Refining a minibinder against an ASCH domain-containing protein

The target is an ASCH domain-containing protein from Clupeocephala, possibly a single domain of it, and the binder is a 63-residue minibinder. The structures and all effects on binding come from a structure prediction model, so they are presumably reasonable guesses rather than measurements.

Target sequence: MMLLCSMAVQMWCLSFRQPYAGLVLDGVKTVESRWRPLLAPLENRTLAVHIAWRDWEGEEWRAALGGAWGLSAARVQELLESGERFGRGVVAGLVDVGGTWQCPASLPEAELAELQRSAVLIGLEQKHLTRLSNPRWLKGPLKAPGGRDLWTVEIPAELFP

Starting design: DREELLRDMAENIRKVHQAIVELVKAGKPEDEARIERLTRALARYMEDYAKVARGEDPDIDDQ

Co-folded model of the target and the binder:
């Protein structure tokens, strides 16, 4: 009885620095970019999103949100605040993983600009890009220390949206 | 591991650099904006490489 009533779902999990974790879960960032094809084995699967303790060390997302996205400073601030709703060092949400491919250096300018807009990042040439879709926040945060690359987490069923 | 990441980064940097070289050799005026953009990407990639080589967090591109 008790074993059957205690449900947790094991999933692969990836850590994101802010503001990118919040931007993924709020549906602004729909392309992930990595030096290696880390997410390729997860095509058509759901990934848990962990919010790392550290900020991303660049500011290029500000220019992307203000420029390519056309967002006001007030709207950008709202997105940043939304992304912090569960704090940090937590598994905060889920996202569905699409295809992974390597971005060629020869990609036409318009296509690259759209990918950079979707990734909220500049400099994608030769990186491995992955489509993300159907982002959703958990009902509450799950404390976790994070891990390198992909790691597994057990998420209590009651936290699923 | 860090050594594998550095090797993959170096290969990607080499490919971006080679793309710049080929565009410069072709000399087409319409490629000037692409050369400039690739040059900025190369500079950024080299900075990231240096961070990883110094032992900074290996999750440098986890977005």
């Amino acid at each position: 009885m008790m074993l059957l009533c205690s449900m947790a779902v094991q999933m692969w999990c990836l850590s994101f620095r802010q503001p990118y974790a919040g931007l993924v879960l709020d549906g602004v960032k729909t392309v992930e970019s990595r030096w290696r094809p880390l997410l390729a084995p997860l095509e058509n699967r759901t990934l848990a999103v962990h919010i790392a303790w550290r900020d991303w060390e660049g500011e290029e997302w500000r220019a992307a949100l203000g420029g390519a996205w056309g967002l006001s400073a007030a709207r950008v601030q709202e997105l940043l605040e939304s992304g912090e709703r569960f704090g940090r060092g937590v598994v905060a949400g889920l996202v569905d993983v699409g295809g992974t491919w390597q971005c060629p250096a020869s990609l036409p300018e318009a296509e690259l600009a759209e990918l950079q807009r979707s990734a909220v990042l500049i400099g994608l040439e030769q990186k491995h890009l992955t489509r993300l879709s159907n982002p959703r926040w958990l009902k509450g945060p799950l404390k976790a220390p994070g891990g390198r690359d992909l790691w597994t987490v057990e998420i209590p069923a009651e936290l699923f949206p | 591991d860090r050594e594998e990441l550095l090797r993959d980064m170096a290969e990607n940097i080499r490919k971006v650099h080679q793309a710049i070289v080929e565009l410069v050799k072709a000399g087409k005026p319409e490629d000037e904006a692409r050369i400039e953009r690739l040059t900025r990407a190369l500079a950024r990639y080299m900075e990231d490489y240096a961070k990883v080589a110094r032992g900074e967090d290996p999750d440098i591109d986890d977005q």

The starting design meets the target with two helices and a tail loop. On helix 1, L5, M9 and N12 gather around target W35, D8 forms a salt bridge with target R36, and N12, K15 and V16 lie against target Q126. On helix 2, R37 pairs with target E109 and E125, while Y45 touches target W35 and hydrogen bonds to the target backbone from G123 to E125. The acidic tail runs past target R17, R34, R54 and R148.

Each candidate makes one substitution in the template, meaning the best design so far.

1. K51->Y ranks worse than the starting design, which remains the template. The lysine on helix 2 forms a salt bridge with target E57. Tyrosine has no positive charge to offer, which may explain the loss, but the new pose is too uncertain to say what the ring does.

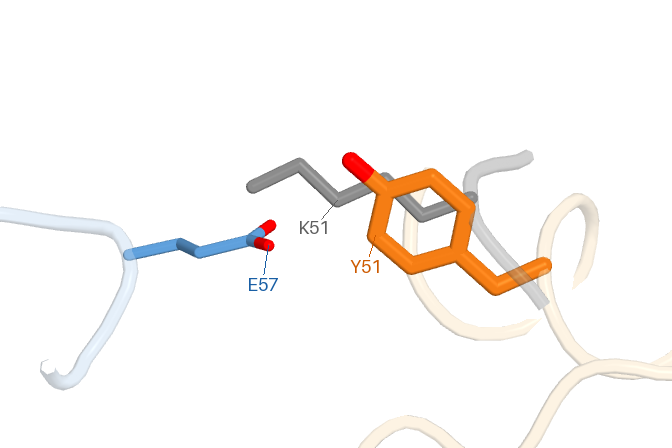
K51->Y beside target E57, with the old side chain in gray, the new one in orange and the target in blue. Throughout, dashed lines are the polar contacts of just the one model drawn; the discussion ignores those that don't recur across predictions.

2. With D62->Y, predicted affinity rises, and this candidate becomes the template. The aspartate in the tail rests against target F16. The tyrosine instead lies against target S15, R17 and A52 and hydrogen bonds to the backbone of G147. Nearby, binder D59 gains a salt bridge with target R148, although binder D57 comes close to the like-charged target E57. The longer side chain probably helps by reaching more of this surface.

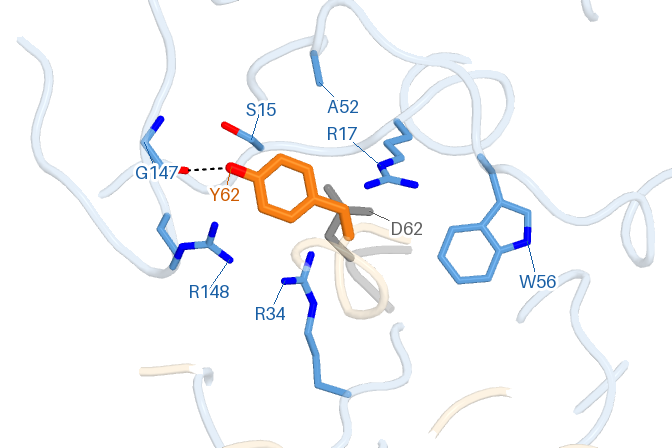
D62->Y among target S15, R17, A52, G147 and R148.

3. D8->Y ranks better and is carried forward. On helix 1, the aspartate touches target R36, whereas the tyrosine covers both R36 and P37. Binder E4 also settles against R36. Aromatic rings pack well on arginine and proline, and that gain seems to outweigh the loss of binder D59's bonds to target R17 and R148. The close approach of binder D57 to target E57 also disappears.

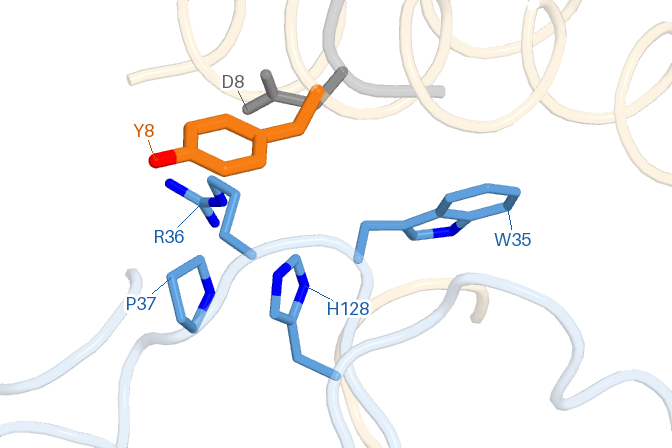
D8->Y with target W35, R36, P37 and H128.

4. Predicted affinity falls with Y49->F, so the tyrosine stays. This substitution removes just a hydroxyl group from helix 2. Neither residue keeps a consistent contact with the target, so the interface contacts do not explain the result.

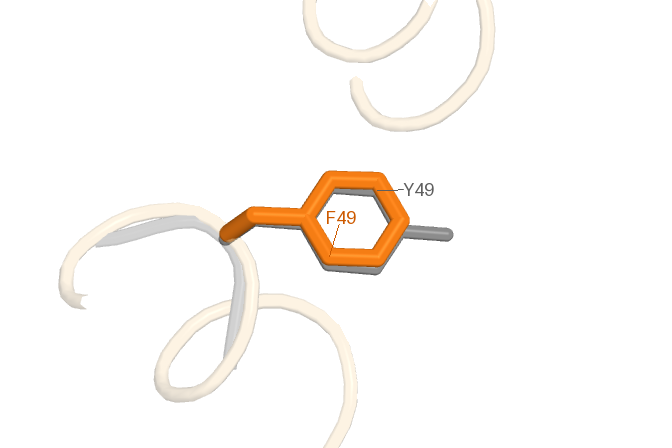
Y49->F, with no target residue near enough to be drawn.

5. K15->R ranks about the same, and the template keeps its lysine. Both side chains reach from helix 1 to lie against target Q126, and arginine adds a hydrogen bond to target Q102. Either long, positive residue apparently serves, perhaps because the extra bond only replaces one with water.

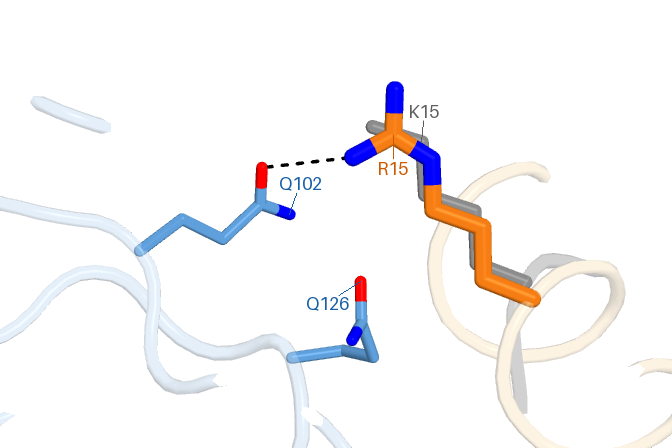
K15->R next to target Q102 and Q126.

6. I60->E makes predicted affinity fall sharply and is discarded. The isoleucine gives the tail a hydrophobic contact with target W35. Glutamate gives that up, hydrogen bonding to the backbone of target R17 and placing its charge near target E32, which is also negative. The pose shifts too. Helix 2 picks up contacts, including a hydrogen bond from D48 to target W35, but on helix 1, E4 leaves target R36 and L5 leaves W35. A nonpolar residue at position 60 likely helps hold the whole arrangement in place.

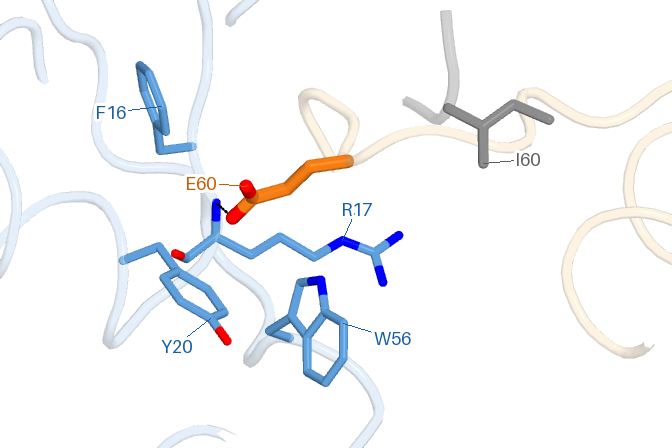
I60->E with target F16, R17, Y20 and W56, the old binder overlaid on the new pose.

7. Y45->T ranks far worse, leaving the template as it is. The tyrosine extends from helix 2 to target W35, G123 and K127 and hydrogen bonds to the backbone of G123 and E125. Threonine retains only the W35 contact. Binder N12 also loses its bond to the backbone of target Q126, and binder L38 parts from target A105. Threonine has a hydroxyl too, but is presumably too short to deliver it to the target loop.

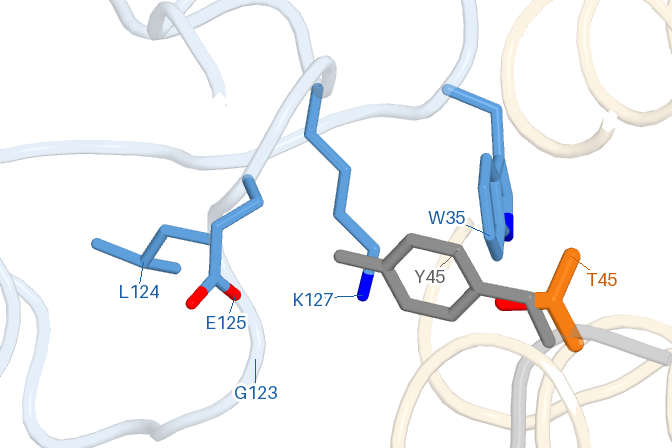
Y45->T facing target W35, G123, L124, E125 and K127.

8. E4->Q leaves predicted affinity essentially unchanged and is not adopted. The glutamate on helix 1 lies along target R36 and forms a salt bridge with it. Glutamine keeps the packing and makes a hydrogen bond instead, while binder D57 gains contact with target R54. A neutral polar partner for R36 appears to do as well as a charged one.

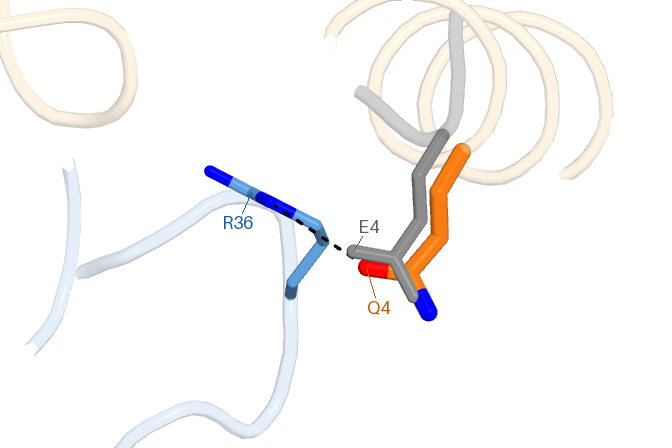
E4->Q alongside target R36.

9. N12->A ranks better and joins the template. The asparagine touches target W35 and Q126 and hydrogen bonds to the backbone of E125 and Q126. Alanine keeps only the W35 contact, but binder Y8, one helical turn away, now reaches W35 as well. The smaller residue may make room for that packing, and alanine also favors a helix more than asparagine does. Hydrogen bonds can be worth giving up, since the polar groups that make them must first shed water.

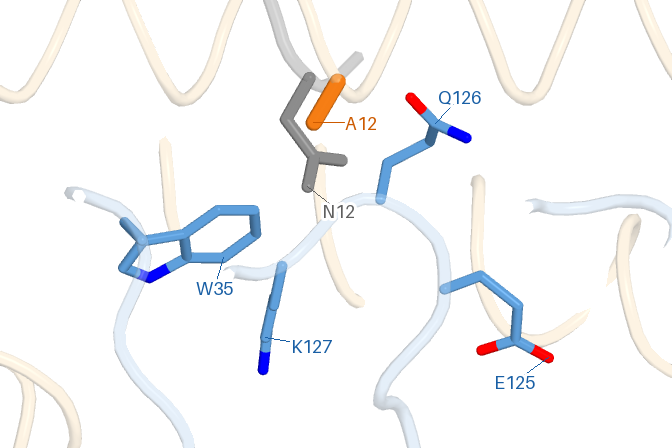
N12->A near target W35, E125, Q126 and K127.

10. With Y62->K, the ranking holds steady, and tyrosine is retained. In the current template, Y62 leans only on target R148. Lysine lies against target S15, R17 and R34 instead, while binder Q63 meets target L121 and binder D57 nears the like-charged target E57. Since lysine matches tyrosine, the earlier gain over aspartate may reflect side-chain length or removal of the acid more than the ring itself.

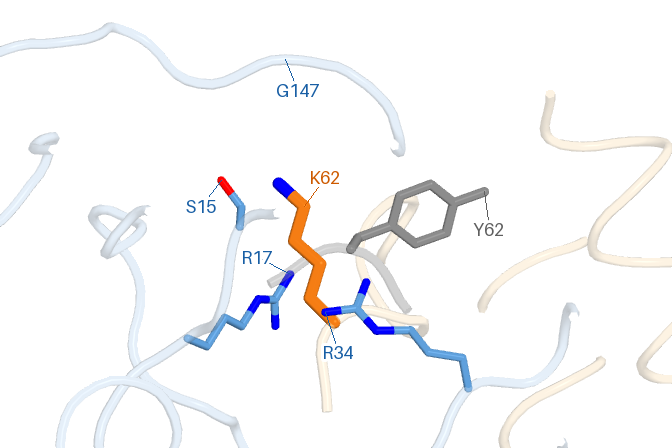
Y62->K with target S15, R17, R34 and G147, the old binder overlaid on the new pose.

11. L5->E ranks level with the template and is set aside. The leucine on helix 1 touches target W35. Glutamate preserves that contact and forms a salt bridge with target R36, but binder E4 loses its own bridge to the same arginine, and the new charge sits near target D149. This looks like a salt bridge changing hands for no net benefit.

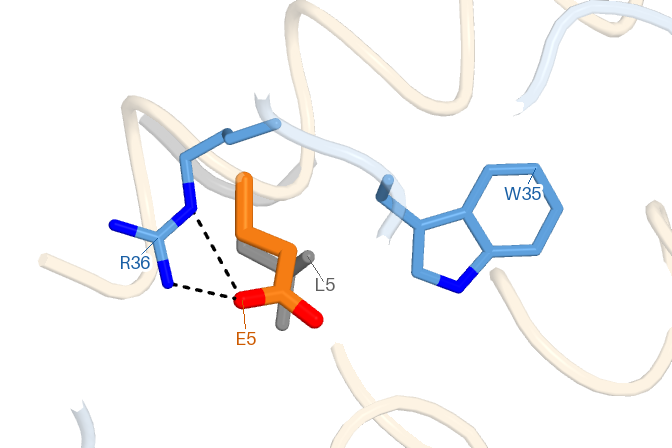
L5->E beside target W35 and R36.

12. For Y45->E, predicted affinity falls, and the template keeps Y45. Glutamate still touches target W35 but loses the packing against target G123, E125 and K127, along with the backbone hydrogen bonds. Binder Y8 also slips off W35. As with threonine, a polar group alone seems unable to replace a long, rigid ring with a hydroxyl at its tip.

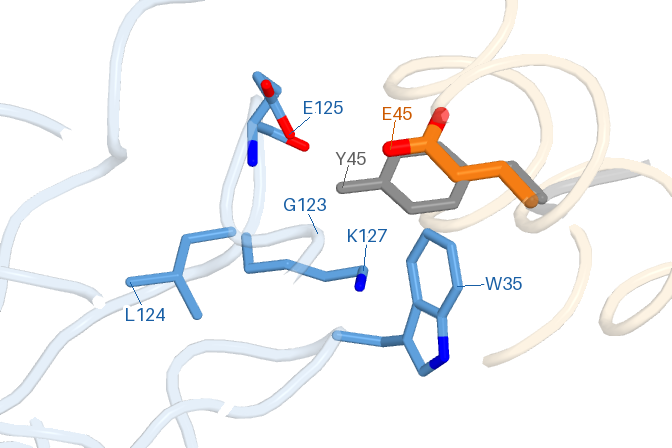
Y45->E with target W35, G123, L124, E125 and K127.

13. D57->T makes little difference to predicted affinity, so the aspartate remains. This tail residue only grazes target R17, and threonine is similarly loose against target R17, R54 and E57. Binder D59 gains hydrogen bonds to target W56 and the backbone of G58, with no evident reward. Position 57 appears peripheral in this template.

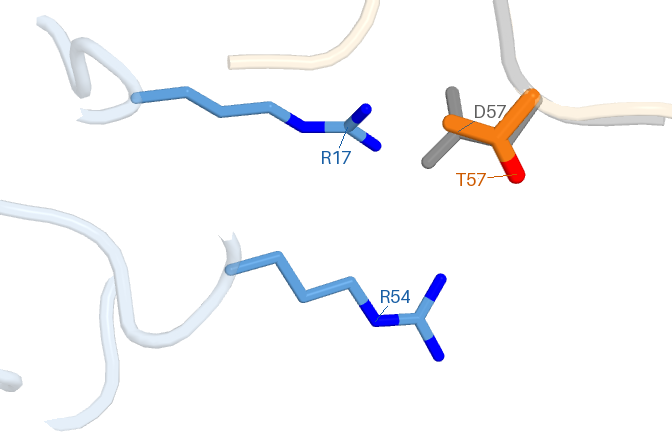
D57->T near target R17 and R54.

14. D61->Y ranks about the same and is not carried forward. The aspartate lies against target R34 and W35 and hydrogen bonds to the W35 backbone, while tyrosine turns to target R148. Elsewhere in the tail, D59 bonds to target W56 and the backbone of G58, and Y62 meets target S15. The tail seems to exchange one set of contacts for another of similar value.

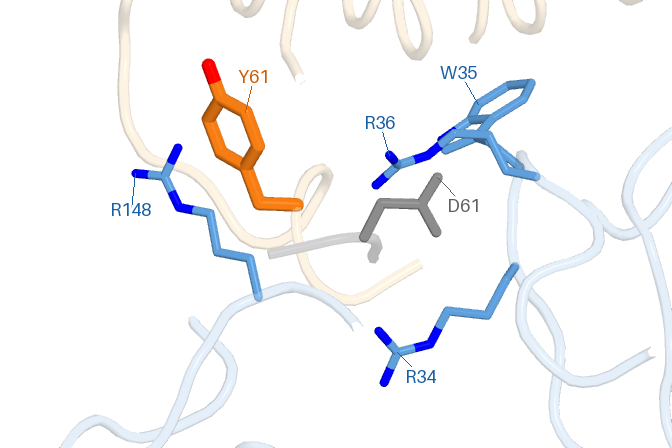
D61->Y among target R34, W35, R36 and R148.

15. Y8->L ranks worse, so Y8 stays. The tyrosine by now spans target W35, R36, P37 and H128, of which leucine reaches only R36. Binder E4 loses its salt bridge with R36, and binder V16 leaves target Q126. New contacts from binder A12 to target Q126 and from binder R34 to target S106 and E109 do not compensate. Together with the aspartate result, this suggests that the site rewards a broad, flat ring more than hydrophobicity alone.

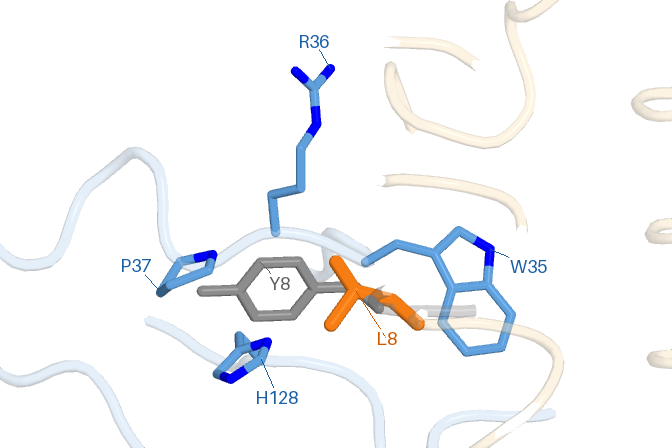
Y8->L against target W35, R36, P37 and H128.

16. Predicted affinity hardly moves with Q63->E, and the template is unchanged. The binder's terminal glutamine makes a backbone-to-backbone hydrogen bond with target R17. Glutamate merely brushes that residue, while binder D57 gains a salt bridge with target R54. The loss and the gain may cancel.

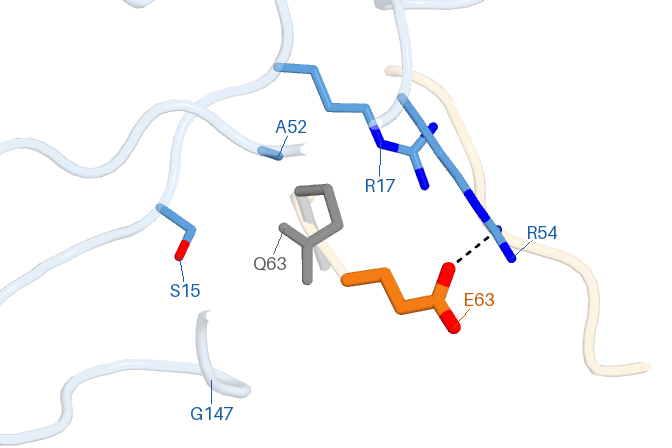
Q63->E with target S15, R17, A52, R54 and G147.

17. R37->Y ranks on a par with the template, which keeps its arginine. From helix 2, R37 lies against target E109 and L112 and forms salt bridges with E109 and E125. Tyrosine rests on target L112 and E125 and hydrogen bonds to Q116 and E125. Meanwhile binder R34 takes up a salt bridge with E125 and bonds to the backbone of target A105, which may help offset the missing charge.

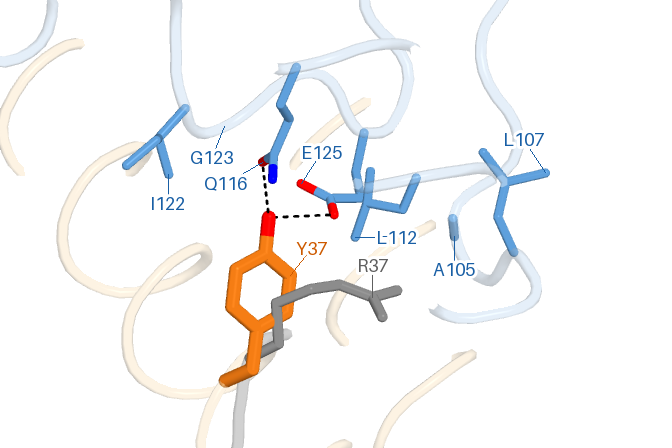
R37->Y surrounded by target A105, L112, Q116 and E125.

The best design overall is candidate 9, which carries D8->Y + N12->A + D62->Y. It ranks far better than the starting design, and its interface is predicted with confidence.

Final design: DREELLRYMAEAIRKVHQAIVELVKAGKPEDEARIERLTRALARYMEDYAKVARGEDPDIDYQ

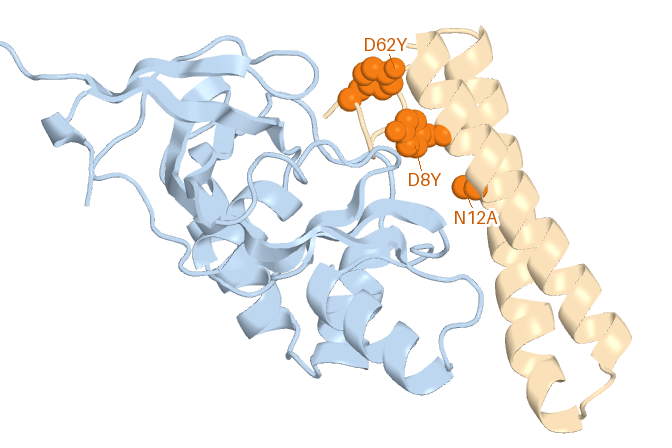
The whole final complex, with the target in pale blue, the binder in pale orange and the side chains from D8->Y + N12->A + D62->Y as orange spheres.

The predictions favor a binder that surrounds target W35 with nonpolar surface, here from binder L5, Y8, M9, A12, Y45 and I60. On helix 1, they prefer tyrosine at position 8, where its ring also covers target R36, P37 and H128, and a small alanine at position 12. On helix 2, they favor tyrosine at position 45, linking W35 to the backbone of target G123 and E125. In the tail, they favor hydrophobic isoleucine at position 60 and a longer residue than aspartate at position 62, where tyrosine and lysine rank alike.

The predictions argue most strongly against glutamate at binder position 60 and threonine at 45. They also disfavor glutamate at 45, leucine or aspartate at 8, tyrosine in place of K51 and, for reasons the contacts do not reveal, phenylalanine in place of Y49. Binder positions 4, 5, 15, 37, 57, 61 and 63 each tolerate the one alternative tried. For this target, rearranging those polar contacts does little for predicted affinity, and the designs that rank best keep close packing around W35 while holding on to the loop at G123 to E125.